Shaping a minibinder against RecO

RecO is a bacterial DNA repair protein. The version considered here comes from Actinomycetes and may represent a single domain.

Target sequence: MLDAFLLRSLAVNGYAPSFSNCAKCGMPGPNRFFSVAAGGSVCVDCRVPGSVVPSAQALVLLGALLTGDWETADACEPRYVREGSGLVSAYLHWHLERGLRSLRYVEK

Starting binder, a 64-residue minibinder: SSRRDRRRAVRILRYYYRQAQKESDNPELHRRLRRLIDRLINDPDADLFEVFTEFFRILKEFQQ

The predicted pose of the binder on its target:
């Protein structure tokens, strides 16, 4: 599943989203809000403008893909897989677009 | 991985390659990113995780 490869490659490169704990304060899950800027799921107290409220099933799916829980991932209904793909796409775009703006120009 | 996943992966990498070209004219960066995209297109056994990991690593290497 492509989203699993994307999430895991992001994690290896230092962009690991947090799904088990609030990305800002560390509150153990389940946390119901998601913020690309905060780095993953967030609790209600750490919610910021731009946070979204995905289905619980989409958040469970993304956590399962990141940790390699394929039994949970394979059981996920297609509508939540599509929702999860949207969250992965948003996460990828936010972090990589910011990184692209900082590419070094080396001139002699 | 499925043919659909491979096609989506190529589209994603091409998008970020084009964005990298807009942001930097560093020929070494362009050459390395293009080589990875070509590997994914031409090698049916290319590991998607390995390709994405290296692509993102290259982007990070050229940041700062």

The site is largely helical, spanning the target's Leu2 to Asn13 and Ser85 to Glu107, with Tyr15 in a loop alongside. The binder meets it mainly through its first and third helices. All structures and outcomes here are computed by a structure prediction model, and real binding may differ. Swapped residues are always the binder's.

The first candidate puts arginine in place of Asp25, in a loop, and leucine in place of Phe56, in the third helix. Predicted binding is improved, and this becomes the running best. Leu56 keeps the ring's contacts with target Ser9, Leu10, Asn13 and Leu96, giving up Leu92, while Arg25 only grazes target Glu107. A smaller hydrophobic group may let the helix settle, since binder Phe49 and Thr53 gain hydrogen bonds to target Ser9.

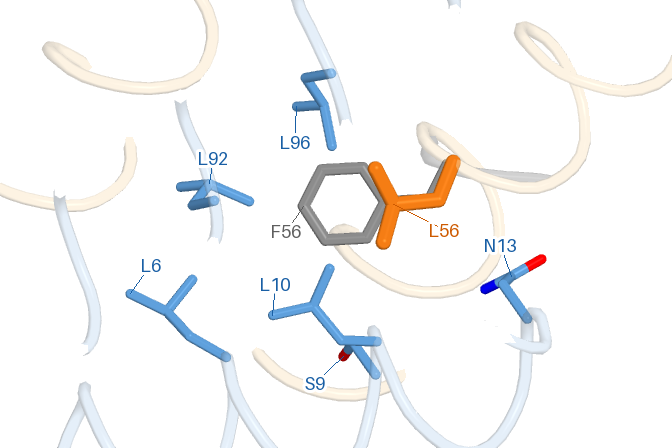
Leucine (new, orange) in place of Phe56 (old, gray), near target Ser9, Leu10, Asn13 and Leu96 (blue). In every panel, a dashed line is a polar contact in that particular model; the text follows the consensus of the predictions, so the two can differ.

Leucine in place of Tyr16, valine in place of Ala20 and serine in place of Leu56 are predicted to diminish binding sharply. The complex cannot be modelled with confidence. Tyr16 and Leu56 both cover target leucines in the running best, so shrinking them plausibly removes much of the hydrophobic core.

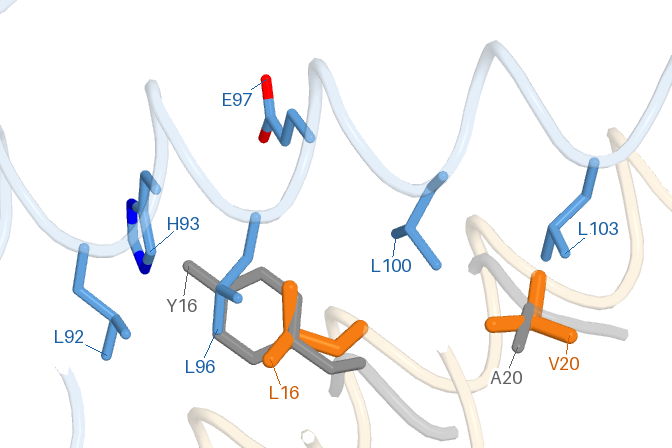
Leucine in place of Tyr16 and valine in place of Ala20, near target Leu92, His93, Leu96 and Leu100.

With tyrosine in place of Arg25, glutamine in place of Phe52 and aspartate in place of Phe62, predicted binding is far weaker. Again no reliable arrangement emerges. Phe52 had rested on target Leu6, and trading both phenylalanines for polar residues may undermine the interface or the binder's fold.

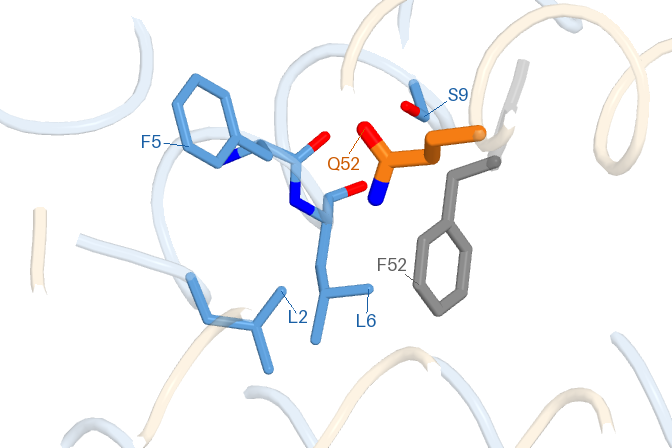
Glutamine in place of Phe52, overlaid on the earlier pose beside target Leu2, Phe5, Leu6 and Ser9.

Lysine in place of Tyr15, isoleucine in place of Ala20 and glycine in place of Glu23, all in the first helix, are favored by the calculation and carried forward. Ile20 reaches target Leu96 and Leu100, which alanine was too short to cover. That may outweigh losing the hydrogen bond from binder Tyr15 to target Glu97 and the packing of Glu23. Binder Ser24 and Arg25 also gain hydrogen bonds to target Glu107.

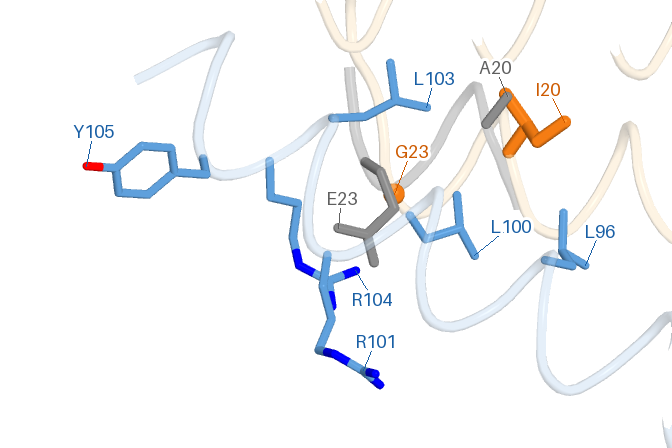
Glycine in place of Glu23 and isoleucine in place of Ala20, near target Leu96, Leu100, Arg101 and Leu103.

A candidate with glutamate in place of Tyr16, arginine in place of Gln21, glycine in place of Phe49 and alanine in place of Gln63 is expected to be a much weaker binder. Glycine abandons the ring's packing on target Phe5, Arg8, Ser9 and Val12, and Glu16 sets a charge against target Leu96. Both look costlier than Ala63 losing target Gly99, while position 21 stays clear of the target.

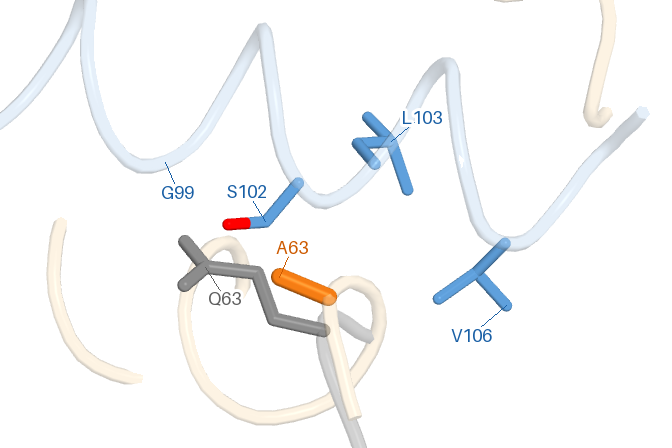
Alanine in place of Gln63, near target Gly99, Ser102, Leu103 and Val106.

Lysine in place of Gln19 and alanine in place of Gly23 leave predicted binding essentially unchanged. Lys19 forms a salt bridge with target Glu97, and Ala23 meets target Arg104. Packing on target Leu2, Leu92 and Leu96 thins elsewhere, perhaps cancelling these gains, and the running best stands.

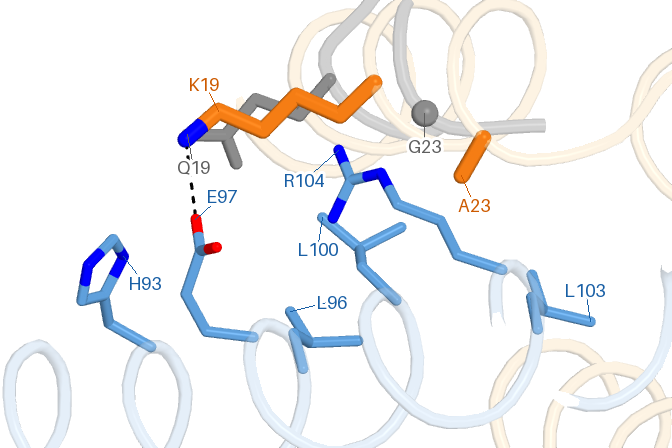
Lysine in place of Gln19 and alanine in place of Gly23, near target Glu97, Leu100 and Arg104.

Predicted binding is reduced by glutamate in place of Arg14 with alanine in place of Ile20. Position 14 makes no lasting contact either way, whereas Ala20 withdraws from target Leu96 and Leu100. This suggests that position 20 needs hydrophobic bulk, although the charge reversal could contribute.

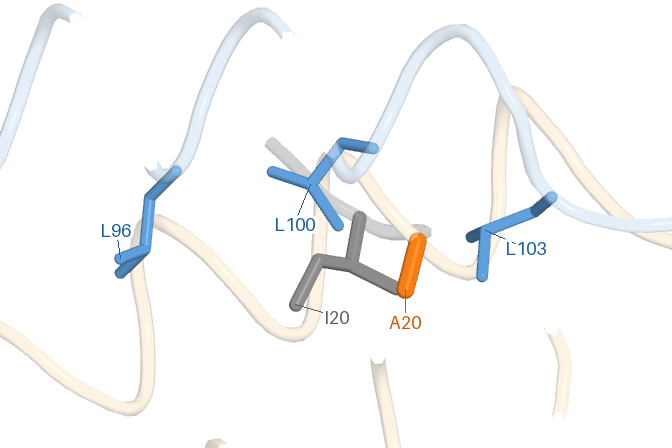
Alanine in place of Ile20, near target Leu96, Leu100 and Leu103.

Lysine in place of Gln19 and alanine in place of Gly23 return, joined by phenylalanine in place of Leu48 and alanine in place of Gln63. The combination is predicted to boost binding and becomes the running best. Lys19 again pairs with target Glu97, and Ala23 now lies on target Leu103. Phe48 spans target Leu2 and Phe5, where leucine reached only Phe5, while Ala63 retains target Ser102 and Leu103. Since the first pair alone was neutral, the gain probably depends on one or both additions.

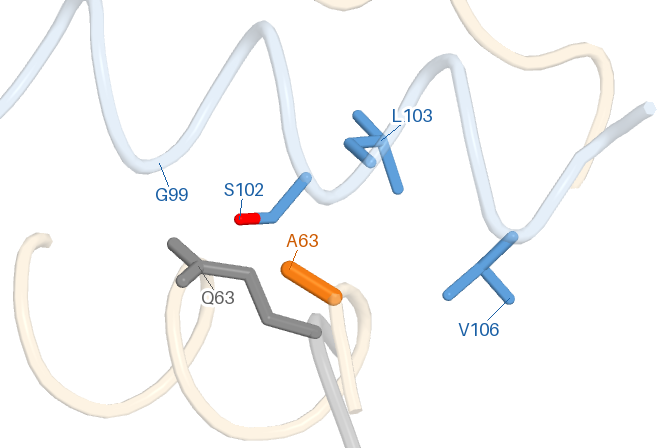
Alanine in place of Gln63, beside target Gly99, Ser102 and Leu103.

The calculation strongly disfavors valine in place of Lys15, methionine in place of Phe49, lysine in place of Leu56 and tyrosine in place of Arg57. The binder shifts on the target. Met49 loses target Phe5, Arg8 and Val12, Lys56 leaves its patch for target His95, and the backbone hydrogen bond from position 57 to target Asn13 disappears. A charge at the enclosed position 56 is a plausible cause.

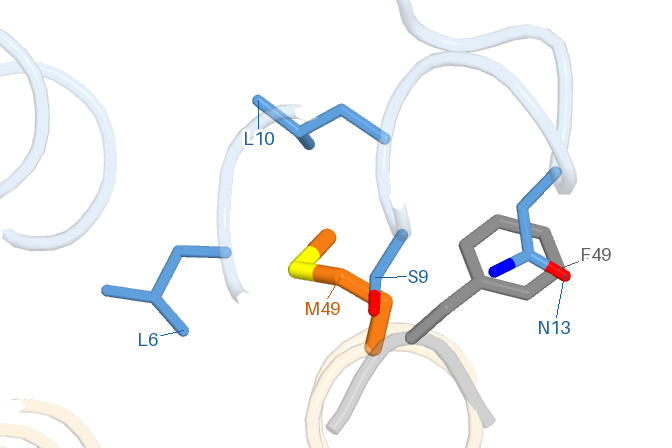
Methionine in place of Phe49, with the old binder overlaid on the new pose, near target Leu6, Ser9, Leu10 and Asn13.

Tryptophan in place of Tyr16, valine in place of Ile20, histidine in place of Phe52 and arginine in place of Phe62 make predicted binding much weaker. Tryptophan packs on target leucines but lacks the tyrosine's hydrogen bonds to target His93 and Glu97. Val20 falls short of target Leu103, His52 offers target Leu6 a more polar ring, and Arg62 stays peripheral. Several losses may therefore add up.

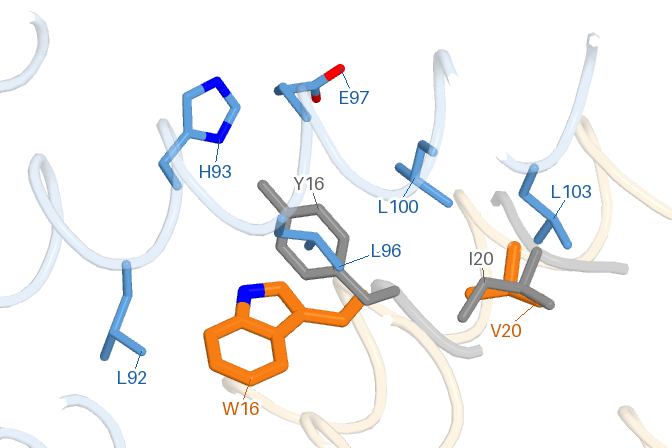
Tryptophan in place of Tyr16 and valine in place of Ile20, near target His93, Leu96, Glu97 and Leu100.

For glutamine in place of Phe48 and tyrosine in place of Phe62, predicted binding is weaker. Gln48 keeps target Phe5 but loses Leu2, while position 62 only skims the surface with either ring. The hydrophobic cover at position 48 seems the likelier loss.

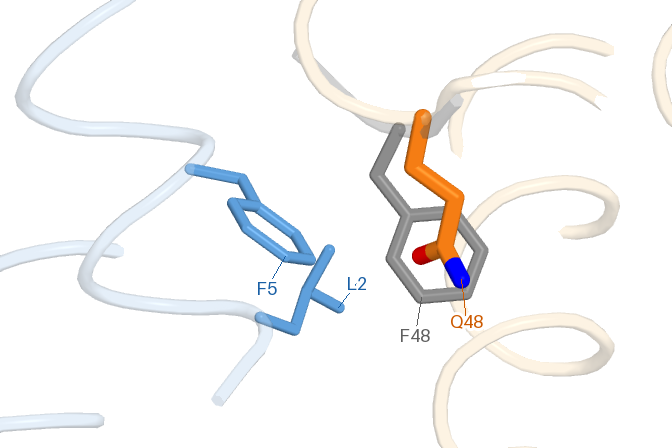
Glutamine in place of Phe48, beside target Leu2 and Phe5.

Histidine in place of Tyr16, tyrosine in place of Ser24 and tyrosine in place of Phe52 are predicted to diminish binding greatly. His16 still hydrogen-bonds to target His93 but not to Glu97, and Tyr24 forfeits the serine's bond to target Glu107. Tyr52 additionally reaches target Leu92, though its hydroxyl may sit poorly among leucines.

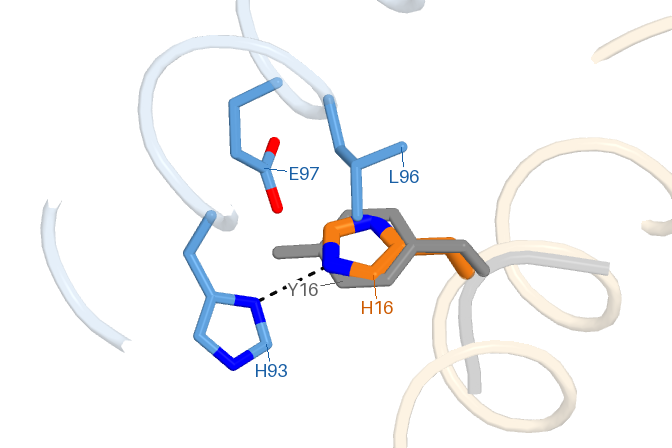
Histidine in place of Tyr16, near target His93, Leu96 and Glu97.

Asparagine in place of Ser24 and glutamine in place of Leu56 give what is expected to be a weaker binder. Asn24 trades a hydrogen bond with target Glu107 for one to the backbone of Leu103. Gln56 bonds to target Ser9 but leaves Leu96, and binder Phe49 and Thr53 lose their own bonds to Ser9. The new polar contact apparently does not repay what it displaces.

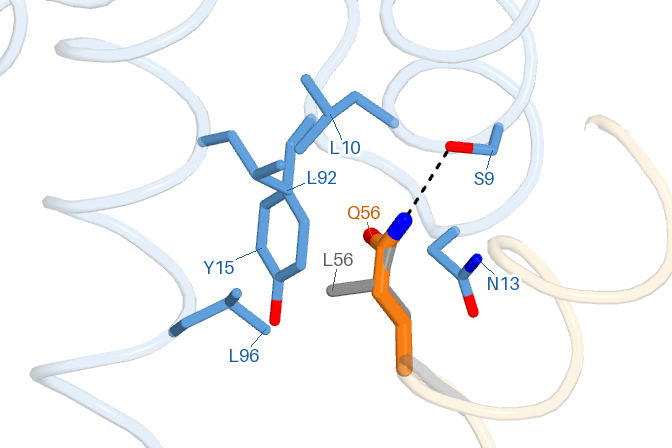
Glutamine in place of Leu56, near target Ser9, Leu10, Asn13 and Leu96.

Predicted binding holds steady with serine in place of Asn26 and asparagine in place of Phe62, and neither swap is kept. Both positions have at most glancing contact with the target. This tolerance suggests that earlier losses involving position 62 owed more to the accompanying swaps.

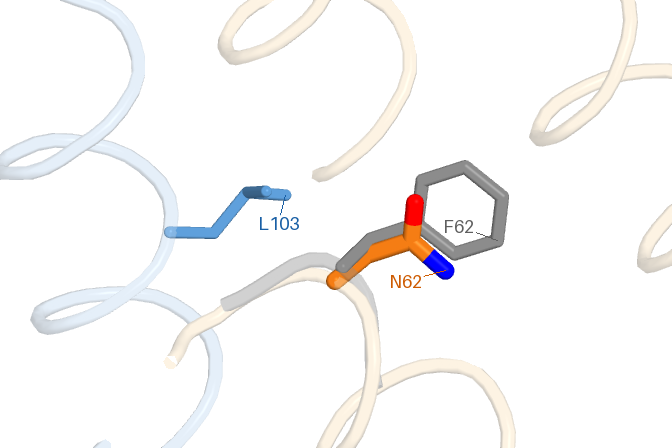
Asparagine in place of Phe62, near target Leu103.

Arginine in place of Lys19, tyrosine in place of Phe48 and glutamine in place of Lys60 make little difference to predicted binding, so the running best remains. Arg19 preserves the salt bridge to target Glu97, though it approaches the like-charged Arg104. Tyr48 still covers target Leu2 and Phe5. Gln60 keeps the bond to the backbone of target Asn13 and adds one to target Tyr15.

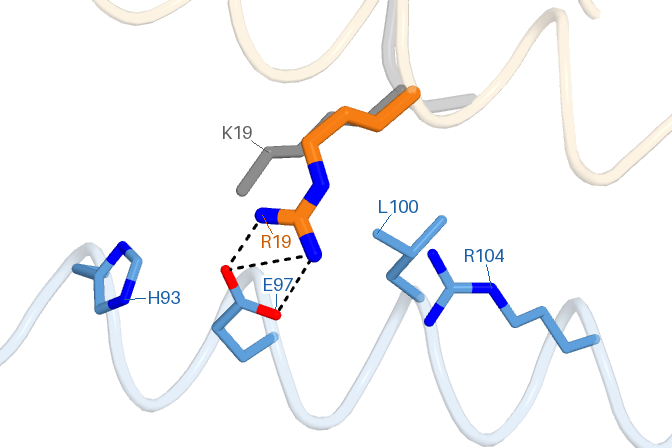
Arginine in place of Lys19, near target Glu97, Leu100 and Arg104.

Methionine in place of Ala9, tyrosine in place of Ala23, tryptophan in place of Arg57 and glutamine in place of Leu59 are heavily disfavored by the calculation. Gln59 exchanges packing on target Leu96 and Leu103 for a hydrogen bond to the Leu96 backbone, while Trp57 keeps its backbone bond to target Asn13. Met9 and Tyr23 find new contacts, but their bulk may displace the first helix, as binder Tyr16 loses target Glu97.

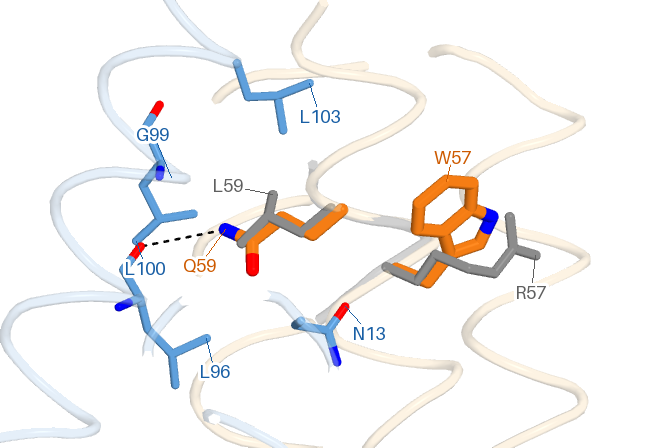
Glutamine in place of Leu59 and tryptophan in place of Arg57, near target Asn13, Leu96, Gly99 and Leu103.

With alanine in place of Tyr16, valine in place of Ala23 and proline in place of Phe55, predicted binding is severely reduced. Ala16 retains only target Leu96, and Pro55 loses contact with that leucine and probably distorts the third helix. Val23 adds target Arg104, apparently too little to compensate.

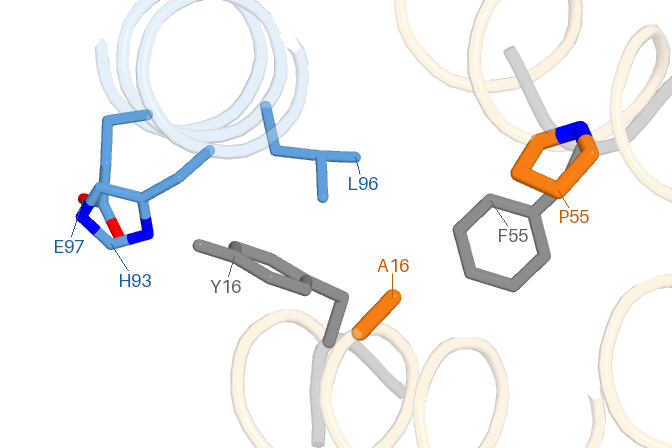
Alanine in place of Tyr16 and proline in place of Phe55, near target His93, Leu96 and Glu97.

The best design overall is the eighth candidate, carrying Lys15, Lys19, Ile20, Ala23, Arg25, Phe48, Leu56 and Ala63. Its interface is modelled confidently, and its predicted binding is far stronger than that of the start.

Its sequence: SSRRDRRRAVRILRKYYRKIQKASRNPELHRRLRRLIDRLINDPDADFFEVFTEFLRILKEFAQ

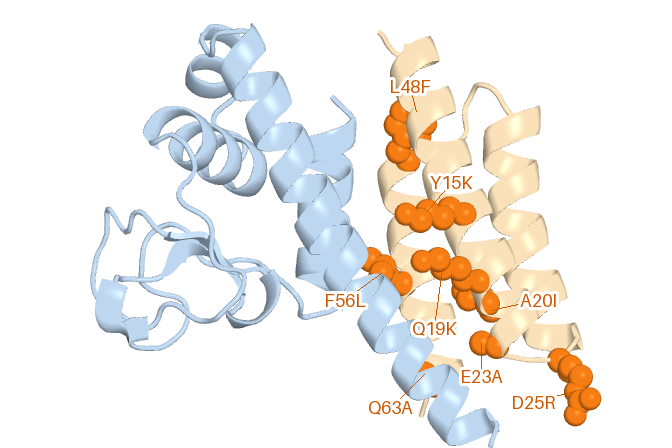
The final complex, with the target pale blue, the binder pale orange and side chains that differ from the start as orange spheres.

Because the swaps come in groups, the preferences of single positions are inferences. The predictions favor a hydrophobic third helix, with an aromatic ring at 48 over target Leu2 and Phe5, phenylalanines at 49, 52 and 55, and leucines at 56 and 59. In the first helix they favor Tyr16 bonding to target His93 and Glu97, and isoleucine at 20 against target Leu100 and Leu103. A positive residue at 19 can pair with target Glu97, though it shows no clear benefit by itself, and positions 26 and 62 appear permissive. The predictions argue against replacing Tyr16, shrinking Phe49 or Ile20, placing proline in the third helix, and putting polar or charged groups at 52, 56 or 59, even where these make a new hydrogen bond.